User: The target is a BolA family protein from Alteromonadaceae.

Target sequence: MEISEIEALLKDKLELTEVYVKGEGSHYTVIAVSDSFNKMSRVQRQQAVYGPLQDKISDGTMHAISIKTFSEADWQRERQFHLPQ

Starting nanobody, numbered sequentially along the chain: QVQLVESGGGSVQAGGSLRLSCAASGKISIIFSMGWFRQAPGKEREGVAALITRGSSTYYADSVKGRFTVSLDNAKNTVYLQMNSLKPEDTALYYCAAQPNSDLEELEPEDMLYWGQGTQVTVSA

Every structure and binding outcome here is a computed prediction rather than a measurement.

Tell me if S102->A in the binder's CDR3 compromises binding.

Expert: It doesn't; predicted binding improves, and this candidate becomes the baseline. The starting design has no reliable pose, whereas A102 makes a backbone-to-backbone hydrogen bond with I65 on a target strand, and its backbone also bonds to S66. A small nonpolar residue may fit well beside the strand, though backbone contacts alone don't explain why alanine beats serine.

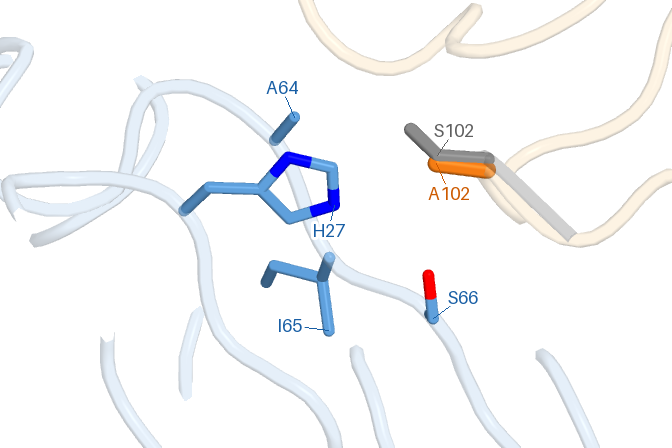
S102->A near target H27, A64, I65 and S66, with the old side chain gray, the new one orange and target residues blue. In every panel, a dashed line is a polar contact in that particular model; the discussion ignores those that don't recur across predictions.

User: Any binding benefit from N101->G with E108->R, both in CDR3?

Expert: None. The pair is a large predicted liability, so the baseline stays. Binder N101 lies against target S66 and I67 and hydrogen-bonds to the I67 backbone, while E108 rests on target R42. After the changes, no dependable pose emerges. Glycine removes the bonding side chain and arginine may repel R42, so either could be responsible.

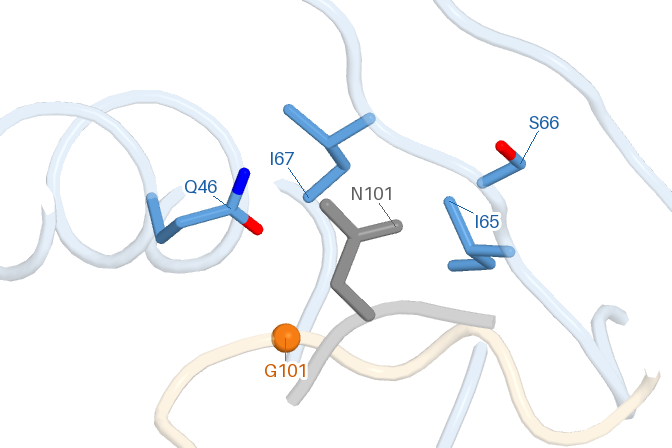
N101->G with target Q46, I65, S66 and I67.

User: Before I put A102->E on the order sheet, does it hurt binding?

Expert: Yes, predicted binding suffers, and A102 stays. Alanine's backbone bonds to target I65 and S66 give way to an uncertain pose. A longer, charged side chain may be harder to accommodate beside this strand.

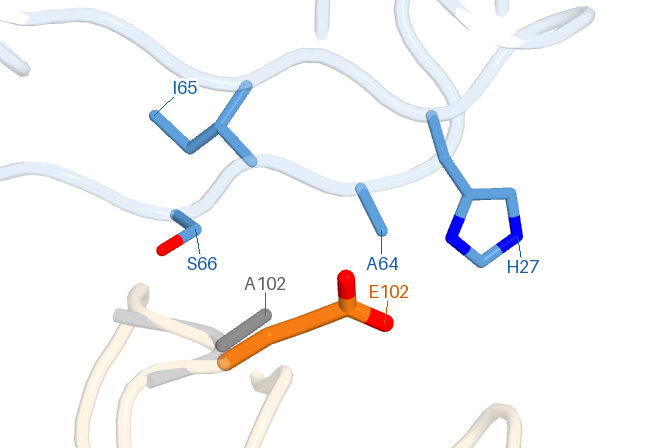
A102->E with target H27, A64, I65 and S66.

User: Gain, loss or no change from S29->F in CDR1 plus Q99->K and P100->I in CDR3?

Expert: A predicted gain, and all three enter the baseline. Binder S29 only grazes target I57 and S58, while F29 rests against S58. K99 gives up glutamine's hydrogen bond to target Q46 and hardly reaches it. I100 keeps proline's contacts with Q46 and Y50 and adds Q47, and binder N101 now meets Q46 too.

Three other binder contacts disappear: K27 with target Q54, A102 with S66, and L113 with Q47. Larger hydrophobic side chains may cover the target's helices well enough to compensate, but this candidate can't apportion the credit.

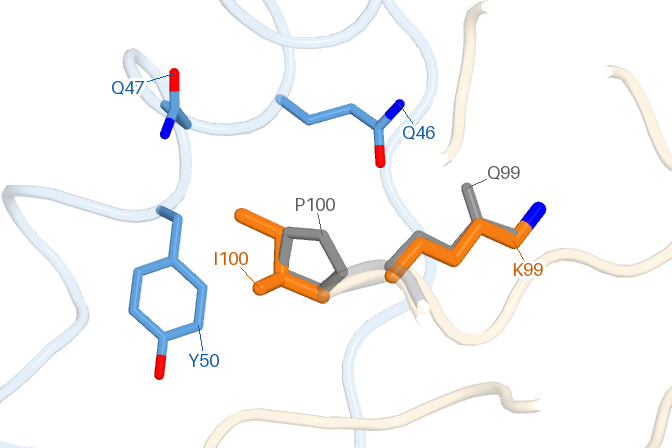
P100->I and Q99->K with target Q46, Q47 and Y50.

User: Tell me if K99->R, E108->L and D111->E, all in CDR3, compromise binding.

Expert: Yes, modelled binding is compromised, so none is kept. R99 stays as marginal to target Q46 as lysine, and L108 has less contact with target R42 than glutamate does. E111 keeps the salt bridge to R42 but loses aspartate's backbone hydrogen bond to Q46. Binder E106 also loses its R42 salt bridge. The acidic cluster around R42 may depend on side-chain length as well as charge.

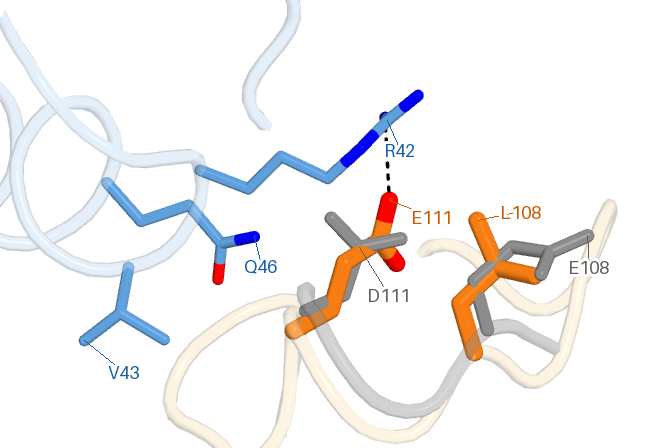
D111->E and E108->L with target R42, V43 and Q46.

User: Any binding benefit from F32->M in CDR1 with R54->Q in CDR2?

Expert: Yes, a predicted benefit, and this is the new baseline. Binder F32 contacts target I57, A64 and I65, while M32 trades I65 for the loop residue H63. Binder Q54 still leans on H63 but lacks arginine's hydrogen bond to its backbone, and N101 loses touch with target S66. Flexible methionine may fit this largely nonpolar patch better than a rigid ring, though the contacts don't readily explain the gain.

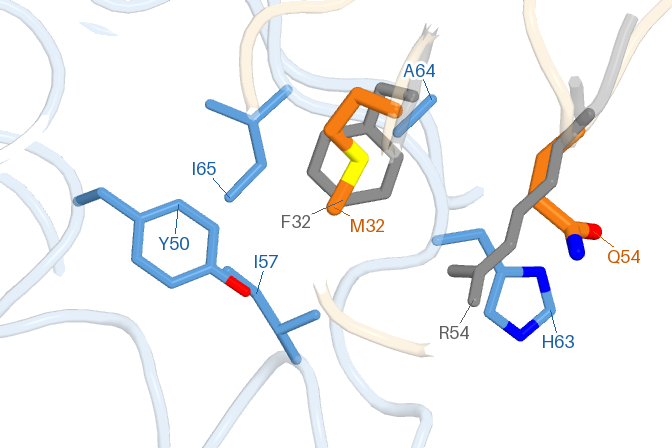
F32->M and R54->Q with target Y50, I57, H63, A64 and I65.

User: Does K27->N in CDR1 hurt binding, if I order it?

Expert: No, it's essentially neutral in the prediction, and the baseline keeps K27. Neither lysine nor asparagine holds a lasting contact with the target, which probably explains the indifference.

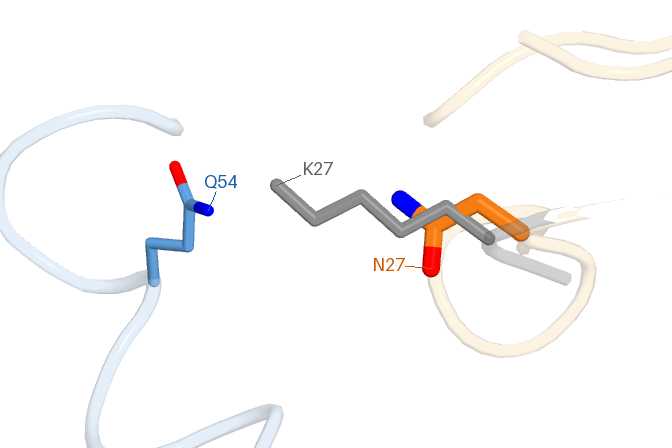
K27->N with target Q54.

User: Gain, loss or no change from M32->F, A102->E and, also in CDR3, E110->V?

Expert: A large predicted loss, so the baseline stands. Binder F32 keeps methionine's contacts and adds target I65. E102 retains the backbone bond to I65, hydrogen-bonds to target H27 and touches S66. V110 sits against target R42, which E110 only brushes.

Elsewhere, binder Q54 and L113 gain contacts, but E106 loses its R42 salt bridge, N101 leaves target Q46, and D111 loses a hydrogen bond to Q46. The additions seem not to make up for a looser hold on that helix.

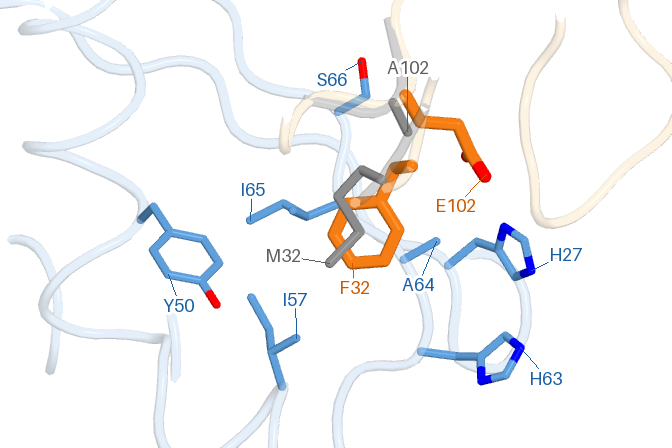
M32->F and A102->E with target H27, Y50, I57, H63, A64, I65 and S66.

User: Tell me if M32->F and A102->E compromise binding when combined with Q54->R.

Expert: Yes, predicted binding falls sharply, and nothing carries forward. Binder F32 contacts target A64 and I65, giving up I57 and H63. R54 adds hydrogen bonds involving target H27 and the H63 backbone, and E102 again reaches H27 and S66. Yet the E106 bridge to R42 and a D111 bond to Q46 are lost. Extra bonds at the strands may come at the helix's expense.

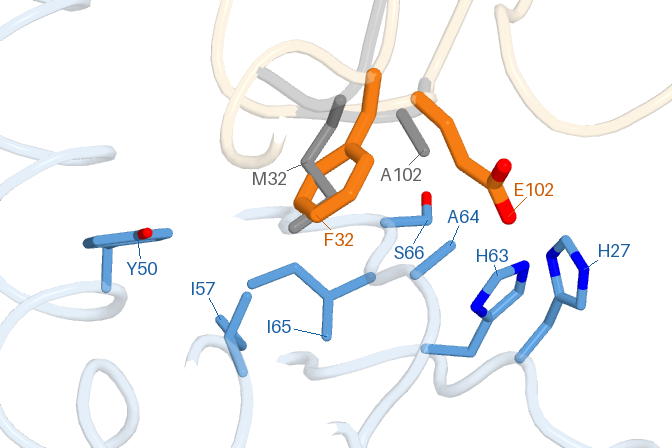
M32->F and A102->E with target H27, Y50, I57, H63, A64, I65 and S66.

User: Any binding benefit from just Q54->R and A102->E?

Expert: None. They're a predicted liability, and the baseline holds. Binder R54 and E102 add the same hydrogen bonds around target H27 and H63, and L113 gains contact with V43 and Q47. However, binder M32 loses I57, N101 loses Q46, and E106 loses its R42 bridge. The decline is smaller than in the previous candidate, which differs only by F32, so methionine appears preferable in this setting.

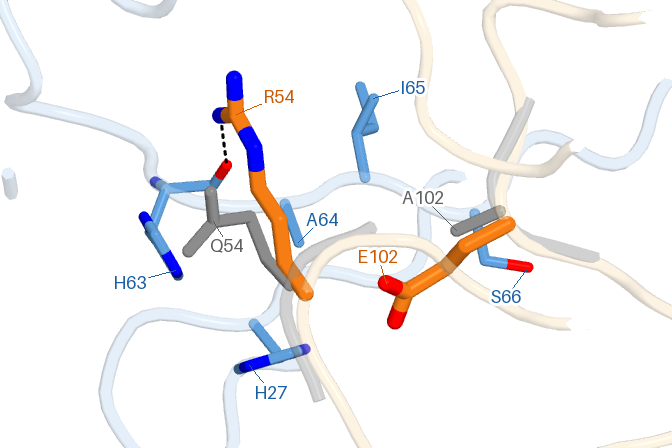
A102->E and Q54->R with target H27, H63, A64, I65 and S66.

User: Before I order I30->D in CDR1 with A102->E, do they hurt binding?

Expert: Yes, binding is expected to suffer, so neither is adopted. Binder I30 rests on target Y50, and D30 keeps that contact while adding hydrogen bonds to Y50 and target Q54. E102 bonds to target H27, and the binder's own Q54 shifts from H63 toward H27 and A64. The contacts don't account for the loss. One possibility is that stripping water from two carboxylates costs more than their new bonds repay.

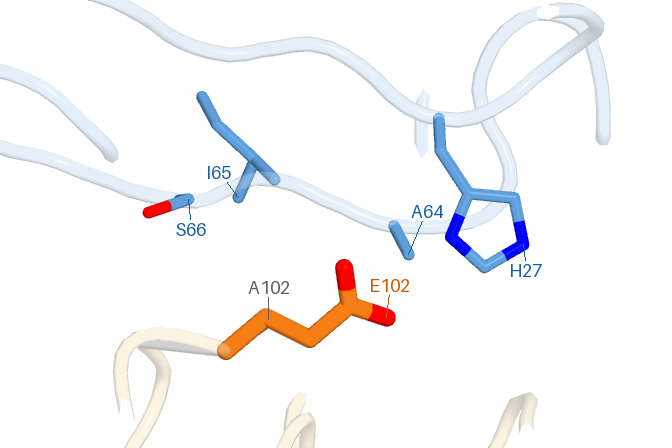
A102->E with target H27, A64, I65 and S66.

User: Gain, loss or no change from N101->T with E110->R?

Expert: A large computed loss, leaving the baseline in place. Binder T101 still touches target Q46 and I67 but lacks asparagine's hydrogen bond to the I67 backbone, perhaps because it is too short. R110 puts a positive charge beside target R42, where repulsion is likely. Binder D103 picks up bonds to S66 and I67, while D111 loses one to Q46. Either change could drive the decline.

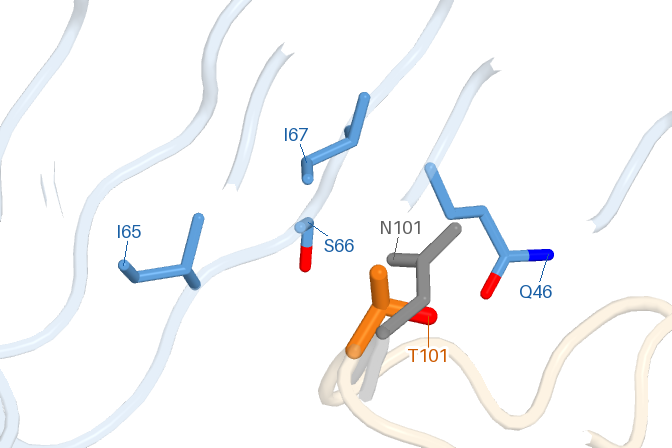
N101->T with target Q46, I65, S66 and I67.

User: Tell me if I100->P alone compromises binding.

Expert: Yes, predicted binding weakens, so I100 stays. Isoleucine spans target Q46, Q47 and Y50, whereas proline reaches only Y50. The binder's E106 bridge to R42 and a D111 bond to Q46 also vanish. This single change supports isoleucine's share in the earlier gain, and suggests that its branched side chain helps seat the rest of CDR3 on the helix.

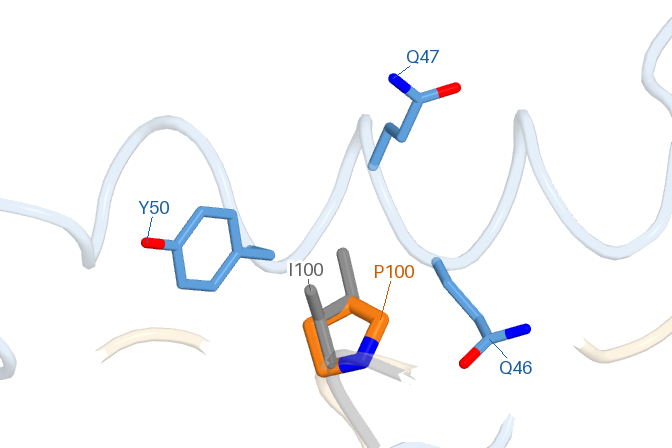
I100->P with target Q46, Q47 and Y50.

User: Any binding benefit from Q54->S, K99->N and N101->V?

Expert: None. Predicted binding is far worse, and the baseline is unchanged. In the baseline, binder Q54 touches target H63, K99 skims Q46, and N101 bonds to the I67 backbone. The candidate has no trustworthy pose. Valine's side chain can't make that bond, which fits the glycine and threonine results, although N101 never changes alone.

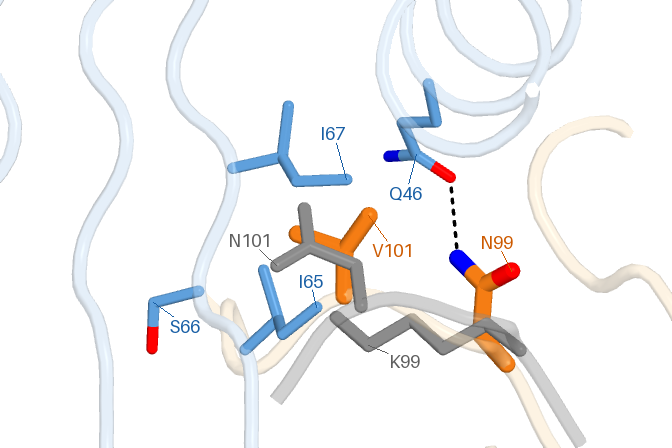
N101->V and K99->N with target Q46, I65, S66 and I67.

User: Before E108->T and E110->R go on the order sheet, do they hurt binding?

Expert: Yes, modelled binding suffers badly, and both glutamates stay. They make only glancing contact with target R42, and E110 with V43, yet the candidate has no well-defined pose. Charge acts at a distance, so removing two acids and adding an arginine plausibly undermines the attraction to R42.

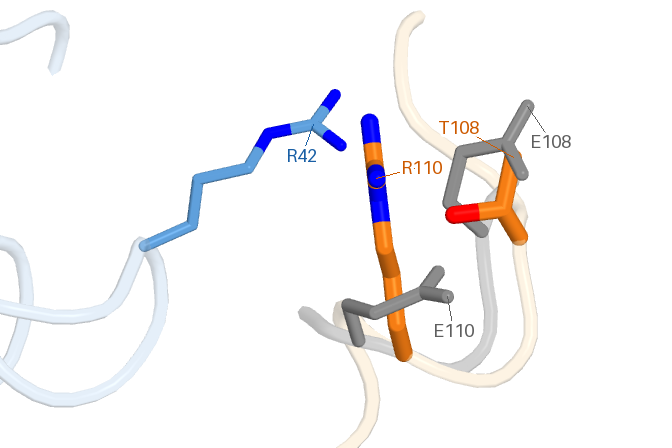
E110->R and E108->T with target R42.

User: Gain, loss or no change from I30->D, M32->F and A102->E?

Expert: A predicted loss, so the baseline remains. Binder D30 adds a hydrogen bond to target Y50, F32 trades H63 for Y50 and I65, and E102 again bonds to H27. Once more, the binder's E106 bridge to R42 and a D111 bond to Q46 disappear, which may outweigh those additions.

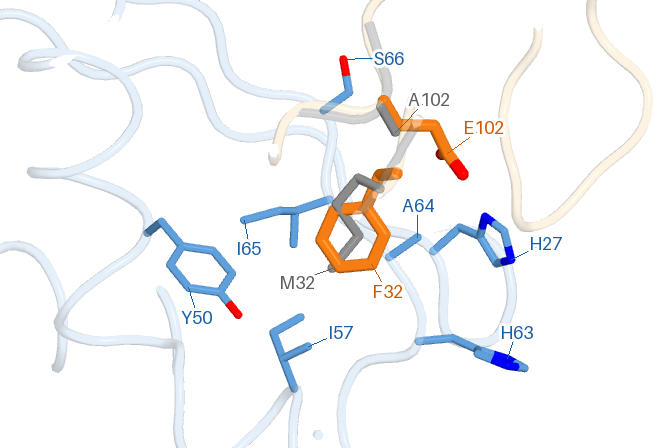
M32->F and A102->E with target H27, Y50, I57, H63, A64, I65 and S66.

User: Which design is best overall?

Expert: The baseline carrying S29->F, F32->M, R54->Q, Q99->K, P100->I and S102->A. Its predicted binding is far better than the starting design's, with moderate confidence in the interface.

Final sequence: QVQLVESGGGSVQAGGSLRLSCAASGKIFIIMSMGWFRQAPGKEREGVAALITQGSSTYYADSVKGRFTVSLDNAKNTVYLQMNSLKPEDTALYYCAAKINADLEELEPEDMLYWGQGTQVTVSA

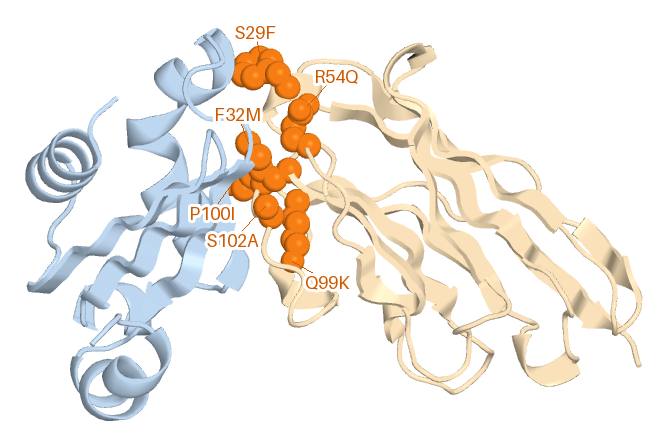
The whole final complex, with the target pale blue, the binder pale orange and side chains that differ from the start as orange spheres.

User: What does this target want from a binder?

Expert: The predictions favor a CDR3 that holds both helix and strand. On the helix, hydrophobic binder I100 covers target Q46, Q47 and Y50, while acidic E106 and D111 pair with R42, and D111 also bonds to Q46. On the strand, the amide of binder N101 bonds to the I67 backbone, small A102 pairs with the I65 backbone, and acidic D103 and E105 meet target K68.

Around these, the favored design has hydrophobic CDR1 side chains, with F29 on target S58, I30 on Y50 and M32 on I57, H63 and A64, plus neutral binder Q54 against H63. Only A102 and I100 are shown to help by single changes, so the other preferences are less certain.

The predictions argue against proline at binder position 100, glutamate at 102 and, more tentatively, replacing N101 or putting positive charge near target R42. They also disfavor adding hydrogen bonds near target H27 at the cost of the hold on R42 and Q46.